User: The target is YhcF, a GntR-family DNA-binding transcriptional regulator from Burkholderiaceae, and the binder is a nanobody.

Target: MVPLAIADQMEEAIRDGRLCTGDRLPTQRALADDLGFHLNTINAAFREAARRGLIESRTRRGSVVSATP

Starting nanobody: EVQLVESGGGLVQPGGSLRLSCAASGFTFDDHAMSWVRQAPGKGLEWVAVISSGIGYIDYVDSVKGRFTISRDNAKKSLYLQMNSLRAEDTAVYYCARRIRGYYRDVSDDTIVRGQGTLVTVSS

This is the structural model for those sequences.
């Protein structure tokens, strides 16, 4: 499933050091537009990443990488 | 003006390797997903791979998975495709592309901006 695949790749990027704690992510709309996904697909991926503890929403700052080693 | 310049193509035997490069200018490279698209002789455009801006998302057409690796260097505004274990069916002109509209797997001349391409010929 595409949302799970996106979340899986975000997790791998964090594990590999390509995304670091505190890194800001593109907005969901920008990412959806850039890849041609429906916004709901990106929203589902971000919810799954948040459920895994990989990212968190911040007021006025969007989503950031929150996973710690 | 968006400019995409591919290089690194050539003639190679089956099983060989090539590394393609793409130099991008005229847009904010760091903010866009980038793709490789190819066109075999007499055929339409085929999407090969995509790499996102900033979340590490990568995808490949099934026929190249495990053999090709897409990468990017935002500091150099460059996109790369490492092609290993090349086969005759990989023979095509390869284009560096930025998507304009539509799903990234669904490519046509009106959904992407591409360069002039670099020819890869895989033949004995």
């Amino acid at each position: 499933m595409v949302p799970l695949a996106i979340a899986d790749q975000m997790e791998e990027a964090i594990r590999d050091g390509r995304l670091c704690t505190g890194d800001r992510l593109p907005t969901q709309r920008a990412l959806a537009d850039d890849l041609g996904f429906h916004l709901n697909t990106i929203n589902a991926a971000f919810r799954e990443a948040a459920r895994r503890g990989l990212i968190e929403s911040r007021t006025r700052r969007g989503s950031v990488v929150s996973a710690t080693p | 003006e968006v400019q995409l310049v591919e290089s690194g193509g050539g003639l190679v035997q089956p099983g060989g390797s090539l590394r393609l490069s793409c130099a991008a200018s005229g847009f904010t490279f760091d903010d866009h997903a980038m793709s490789w698209v190819r066109q075999a002789p007499g055929k339409g455009l085929e999407w090969v791979a995509v790499i996102s801006s900033g979340i590490g998302y990568i995808d490949y057409v099934d026929s190249v998975k495990g053999r090709f690796t897409i990468s990017r260097d935002n500091a150099k505004k460059s996109l790369y495709l490492q092609m290993n274990s090349l086969r005759a069916e990989d023979t095509a002109v390869y284009y560096c592309a930025r998507r304009i509209r539509g799903y990234y797997r669904d490519v046509s001349d009106d959904t992407i901006v591409r360069g002039q391409g670099t020819l890869v010929t895989v033949s004995s």

How does this design sit on the target?

Expert: All structures here are predictions, and each mutation's effect on binding is computed from them rather than measured. Numbering is sequential along each chain, with no antibody scheme.

The nanobody's CDR2 covers a largely hydrophobic patch. Its I55 lies against target M10 and L31, its Y57 against I6, Q9, L35 and F37, and its S52 against L35, while its I58 backbone hydrogen-bonds to Q9.

CDR1 and CDR3 meet the end of a target helix and the loop after it. In CDR1, the A33 backbone hydrogen-bonds to target D34. In CDR3, R99 bonds to the backbone of target D33 and D34 and rests on D34 and L35. Binder Y103 and Y104 both touch target F37, and Y104 also meets L35 through packing and a backbone-to-backbone hydrogen bond.

Each step is compared with the parent, the best design so far.

User: What does Y57F+Y103S do?

Expert: It ranks about level with the parent, which stays. F57 keeps target I6, Q9 and L35 but loses F37, and the small S103 finds no lasting partner. Binder Y104 also loses its hold on target L35. The contacts don't explain why these losses cost so little.

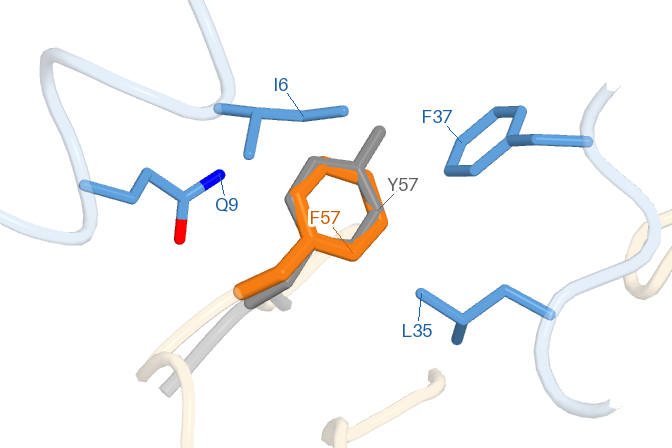
Y57F beside target I6, Q9, L35 and F37, with the old side chain gray, the new one orange and target residues blue. Throughout, dashed lines are the polar contacts of just the one model drawn; some don't hold up in repeat predictions, and the text doesn't count them.

User: And D31H+I55T?

Expert: That ranks far lower. In the parent, CDR1's D31 only grazes target D34, while I55 sits on M10 and L31. The variant cannot be placed reliably. A smaller, more polar threonine plausibly suits that greasy patch poorly, though this step doesn't separate the mutations.

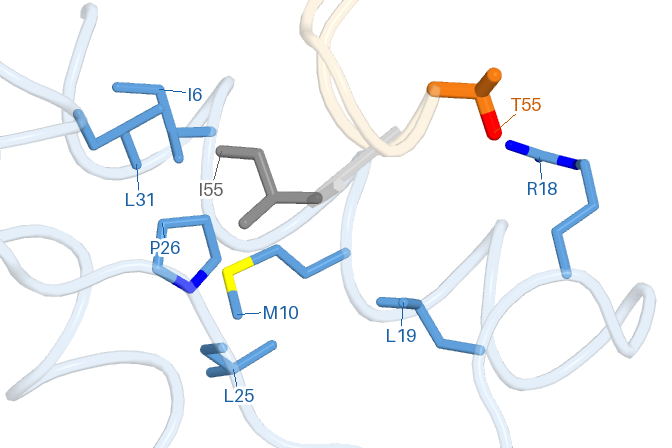
I55T, laid onto the parent's pose, near target M10, P26 and L31.

User: How about G56Q+Y103R?

Expert: This pair also ranks far lower, with no dependable binding position. Binder G56 in CDR2 originally brushes target Q9 and R18, and Y103 leans on F37. Glutamine may need room that glycine doesn't, and arginine puts a charge beside a nonpolar ring. Either could matter.

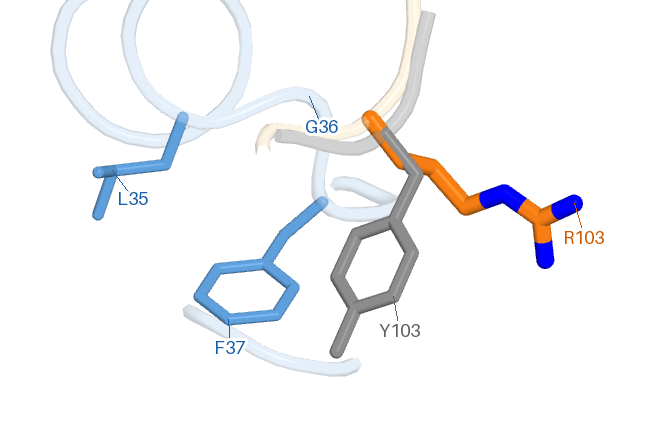
Y103R, overlaid on the parent's pose, with target L35, G36 and F37.

User: What happens with A33N alone?

Expert: The design ranks lower. The parent's A33 bonds to target D34 through its backbone, which asparagine could do in principle, but the variant's placement is uncertain. The larger side chain may fit badly so near the helix.

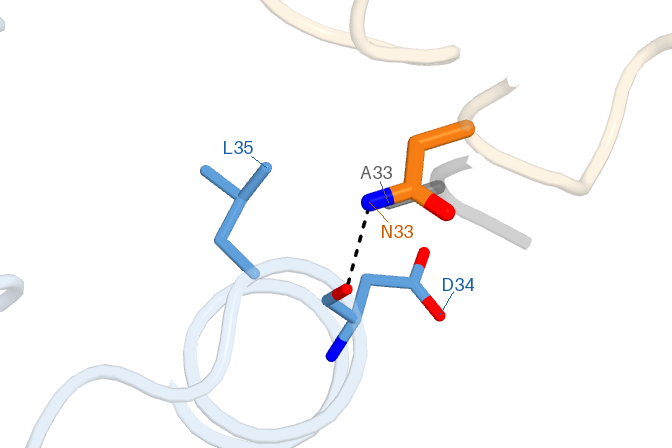
A33N next to target D34 and L35.

User: What about S52W+Y57N?

Expert: It ranks far below the parent, and no trustworthy pose emerges. Tryptophan may crowd the spot where S52 meets target L35, while asparagine removes the ring that covers I6, Q9, L35 and F37. Their separate costs are unknown.

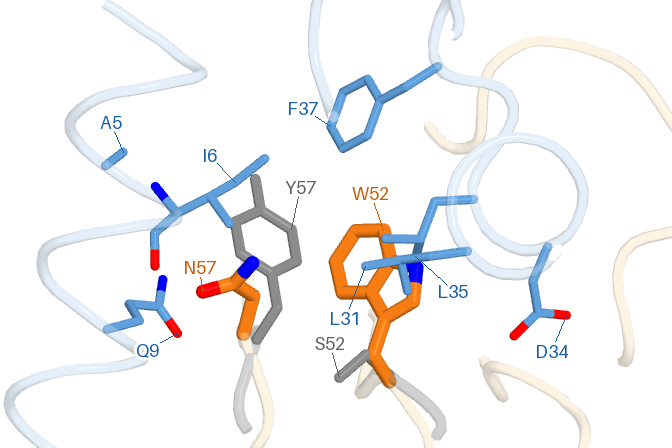
Y57N and S52W, placed on the parent's pose, near target I6, Q9, D34, L35 and F37.

User: How does F29D+S52N fare?

Expert: It ranks higher and becomes the parent, carrying both mutations forward. Binder position 52 trades serine's packing on target L35 for a hydrogen bond to D34, whose carboxylate is a natural partner for asparagine's amide. Position 29 in CDR1 has no stable target contact before or after. N52 is therefore the likelier contributor, although it isn't tested alone.

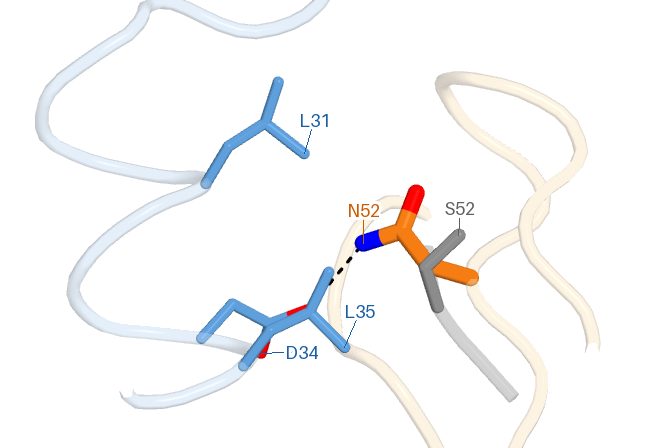
S52N with target L31, D34 and L35.

User: What does N52D+Y104F give?

Expert: A lower rank than the new parent. The hydrogen bond from N52 gives way to an aspartate that touches target L35 and holds its negative charge near D34. F104 keeps tyrosine's backbone bond to target L35 and its packing on L35 and F37, so repulsion at position 52 seems the more probable cause.

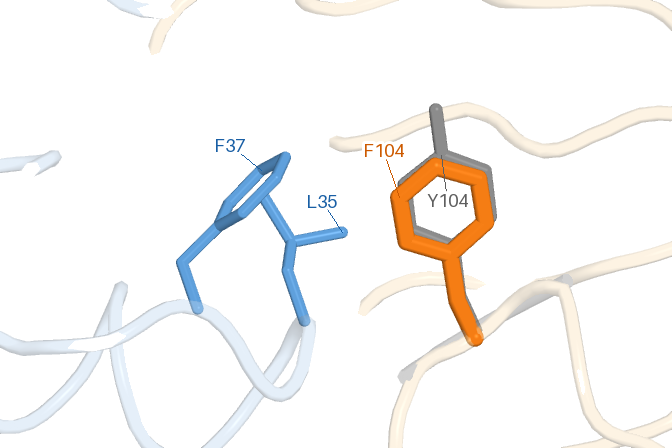
Y104F beside target L35 and F37.

User: And S53F?

Expert: The rank hardly moves, and the mutation isn't kept. S53 in CDR2 only skims target L19, and phenylalanine makes no persistent contact, so its added hydrophobic surface apparently goes unused.

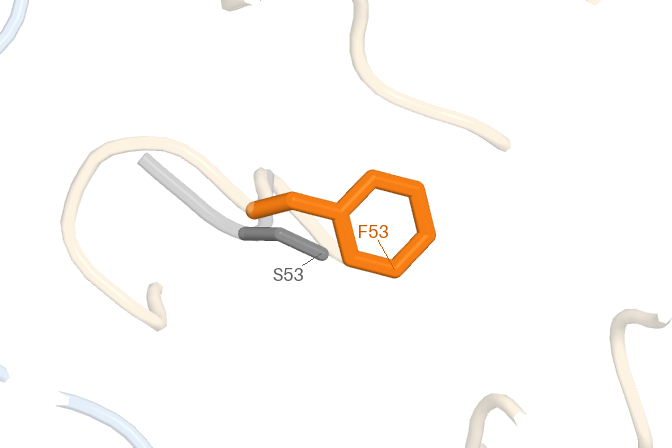
S53F, with no target residue near enough to draw.

User: What about G54E+G102D?

Expert: Together they rank far lower. G54 in CDR2 lightly touches target L19, L25 and P26, whereas glutamate settles on P26. In CDR3, G102 grazes target L35 and G36, and aspartate only G36. Binder A33 gains packing on D34, but R99 and Y104 lose their hydrogen bonds to the target backbone. Replacing flexible glycines with acids may shift the loops enough to loosen CDR3.

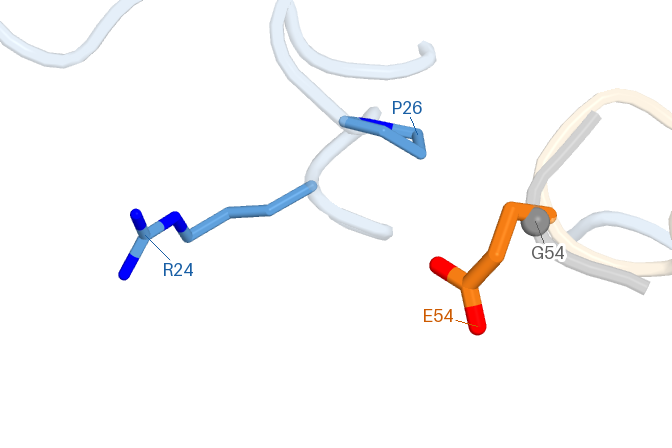
G54E near target R24 and P26.

User: How does Y57R+Y103F compare?

Expert: It ranks much lower and has no reliable pose. In this parent, Y57 covers target I6, Q9 and L35, and Y103 touches F37. Phenylalanine preserves the ring at 103, so I suspect the charged arginine on a mostly nonpolar surface, though the pair can't prove it.

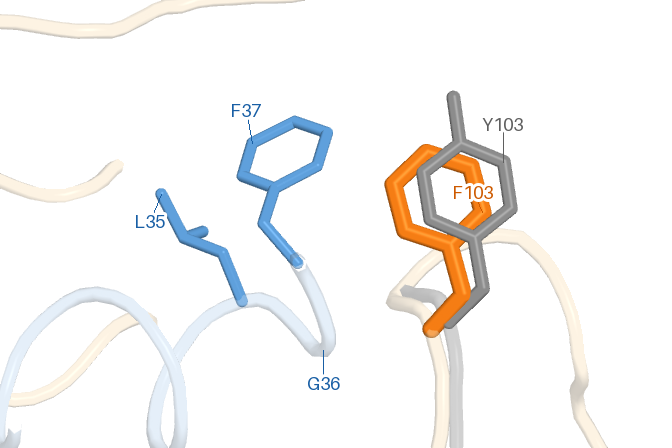
Y103F, superimposed on the parent's pose, with target L35, G36 and F37.

User: And H32Y+Y57F?

Expert: This one roughly ties with the parent and is not carried forward. In CDR1, H32's faint contact with target D34 becomes tyrosine packing on P26. F57 retains target I6, Q9 and L35, suggesting that the ring matters more there than the hydroxyl.

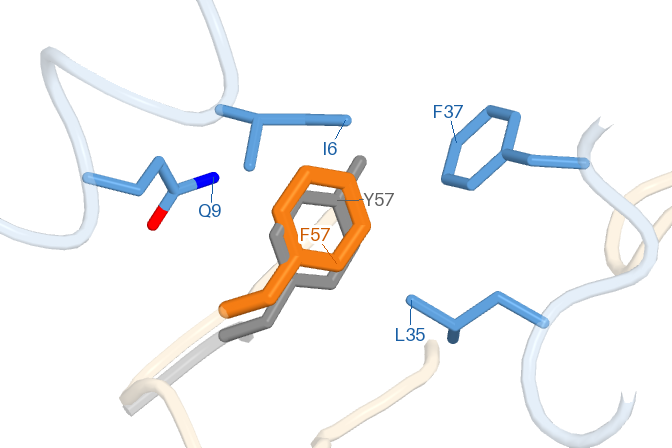
Y57F among target I6, Q9, L35 and F37.

User: What comes of D31R+G56R?

Expert: The variant ranks far lower. The parent's D31 is at the fringe of target D34, and its G56 backbone now hydrogen-bonds to R18. With the arginines, the pose is too uncertain to read. Binder R56 would bring bulk and positive charge near target R18, a plausible problem that this step doesn't isolate.

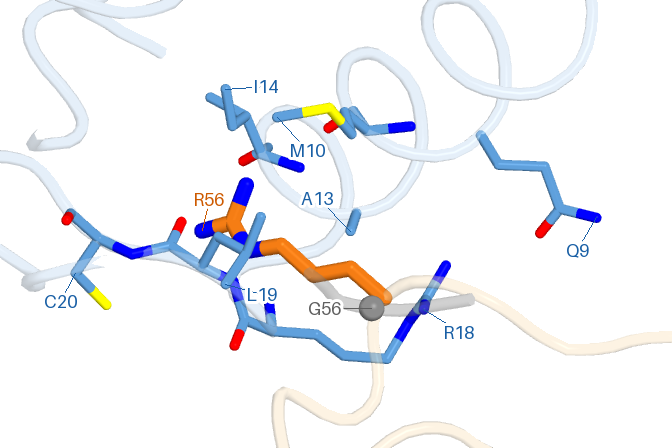
G56R, laid onto the parent's pose, near target Q9, M10, A13, R18 and L19.

User: What about N52S+Y103D?

Expert: That ranks far lower too. Serine returns to packing on target L35, giving up the bond to D34, and D103 leaves F37 for a glancing contact with G36. Binder R99 also stops packing on target D34, and Y104 loses its backbone bond to L35. The cost may come from weakening CDR2 and CDR3 together.

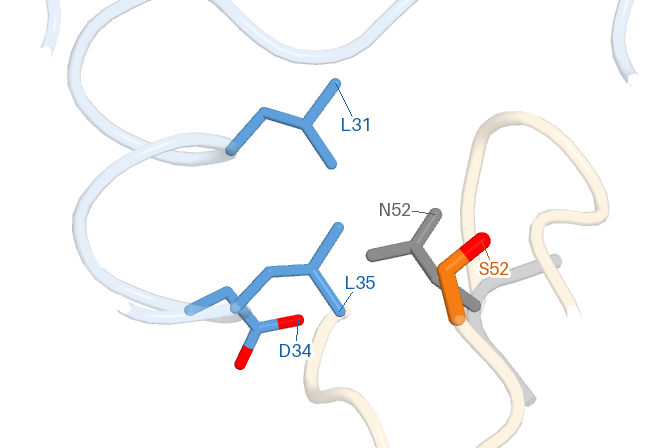
N52S beside target L31, D34 and L35.

User: What does D31Y do by itself?

Expert: It leaves the rank about unchanged, so the parent stays. Aspartate scarcely reaches target D34, while tyrosine rests on P26. Aromatic rings often pair well with proline, but this contact brings no clear predicted gain.

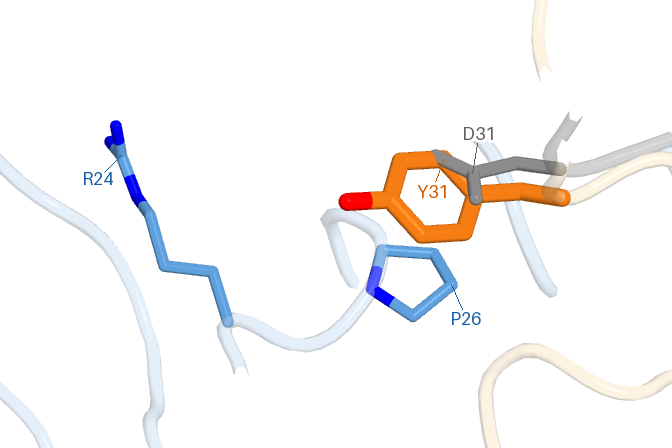
D31Y with target R24 and P26.

User: And I55T+Y103R?

Expert: It ranks well below the parent, a large drop, and cannot be positioned with confidence. Both mutations put more polar groups at hydrophobic contacts, where I55 meets target M10 and L31 and Y103 meets F37. Each appears in an earlier low-ranking pair, but neither appears alone.

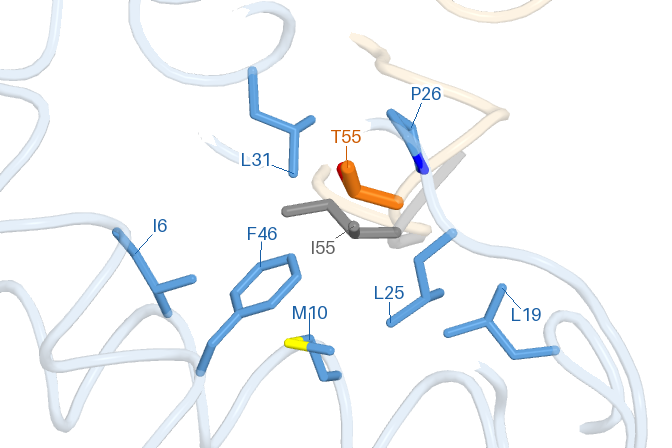
I55T, overlaid on the parent's pose, amid target M10, L19, L25, L31 and F46.

User: How does Y103E fare?

Expert: It ranks about the same and isn't adopted. Tyrosine's packing on target F37 dwindles to light contact with L35, G36 and F37. The ring at 103 thus seems dispensable, and negative charge there is unlikely by itself to explain the N52S+Y103D result.

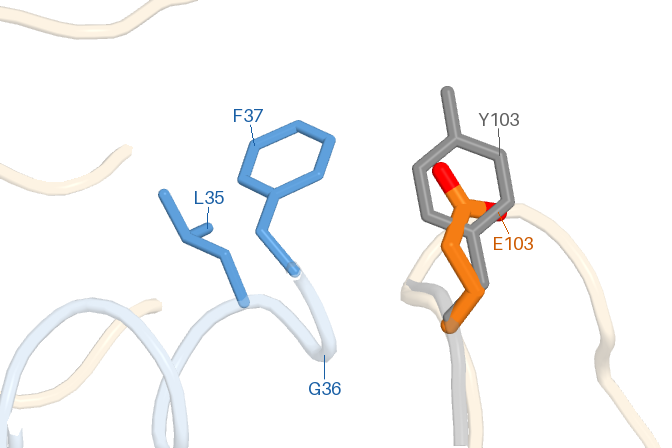
Y103E near target L35, G36 and F37.

User: What about G56L?

Expert: Leucine there ranks far lower. In place of glycine's backbone bond to target R18, it packs against M10, L19, L25 and L31, and binder A33 gains contact with D34. However, binder I55 loses M10 and L31, and N52 loses its bond to D34. Leucine appears to displace its neighbor from the patch, so the new packing comes at the expense of CDR2's existing fit.

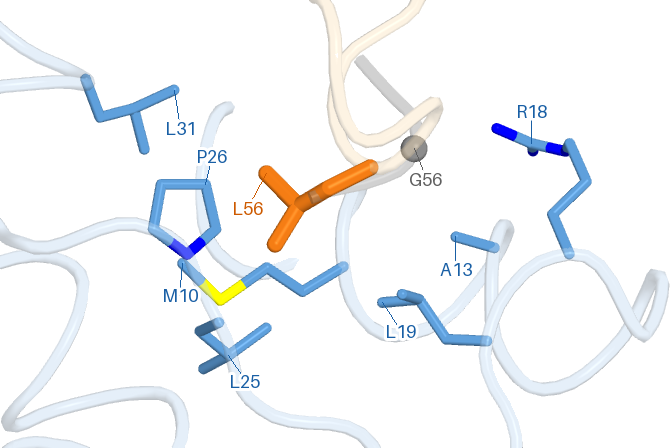
G56L among target M10, R18, L19, L25 and L31.

User: And I55E?

Expert: The design ranks far lower, with no credible pose. Isoleucine's hydrocarbon side chain matches target M10 and L31, whereas glutamate would probably have to shed water without a compensating charge partner. This single mutation ties the drop directly to position 55.

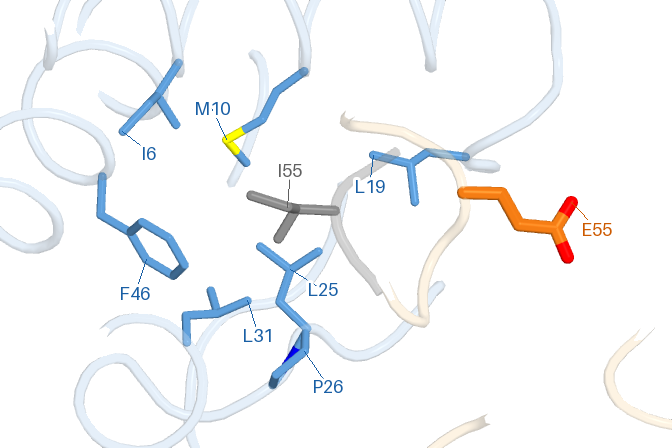
I55E, placed on the parent's pose, near target M10, L25, P26 and L31.

User: What does A33S do?

Expert: It ranks higher and is kept. Serine preserves alanine's backbone hydrogen bond to target D34 and also bonds to that residue through its hydroxyl. Since asparagine ranks lower here, albeit in the earlier parent, the position seems to favor a donor that is also small.

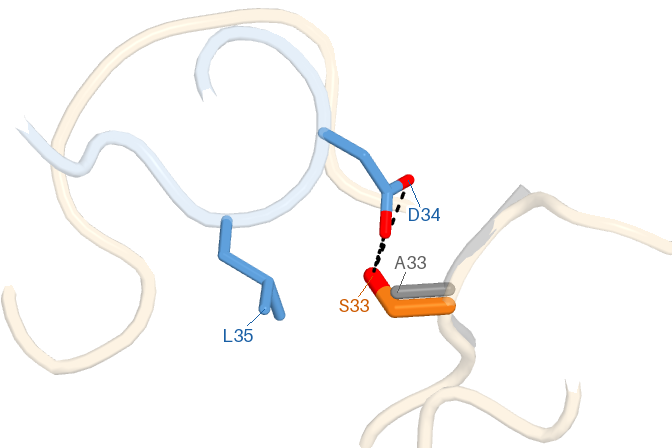
A33S next to target D34 and L35.

User: Which design is best overall?

Expert: The one carrying F29D+A33S+S52N, which ranks far higher than the start and has a confidently predicted interface.

Final nanobody: EVQLVESGGGLVQPGGSLRLSCAASGFTDDDHSMSWVRQAPGKGLEWVAVINSGIGYIDYVDSVKGRFTISRDNAKKSLYLQMNSLRAEDTAVYYCARRIRGYYRDVSDDTIVRGQGTLVTVSS

Binder S33 and N52 both hydrogen-bond to target D34. Its I55 packs against M10, P26 and L31, and its D31 also rests on P26. Binder Y57, I58, R99, Y103 and Y104 make the same contacts as at the start.

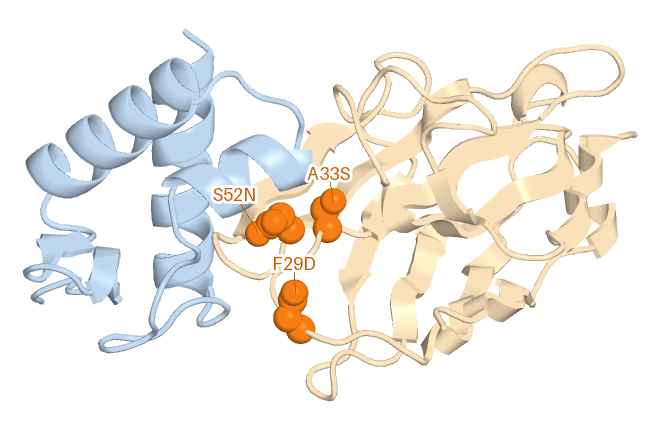
The whole final complex, with the target pale blue, the binder pale orange and side chains that differ from the start as orange spheres.

User: So what does this target want from a binder?

Expert: The predictions favor compact, neutral hydrogen-bond donors around target D34: serine at binder position 33 and, probably, asparagine at 52. On the hydrophobic patch, they favor isoleucine at binder 55 against target M10 and L31, glycine at 56 to leave it room, and an aromatic ring at 57 over target I6, Q9 and L35. The best design also keeps binder R99 and Y104 bonded to the target backbone from D33 to L35. Binder positions 31, 53 and 103 each tolerate a very different side chain, without clear benefit.

The predictions argue against glutamate at binder 55, bulk at 56 and asparagine at 33. Less directly, because the evidence comes from paired mutations, they also disfavor an acid or a large ring at 52, threonine at 55, losing the ring at 57, and replacing both G54 and G102 with acids.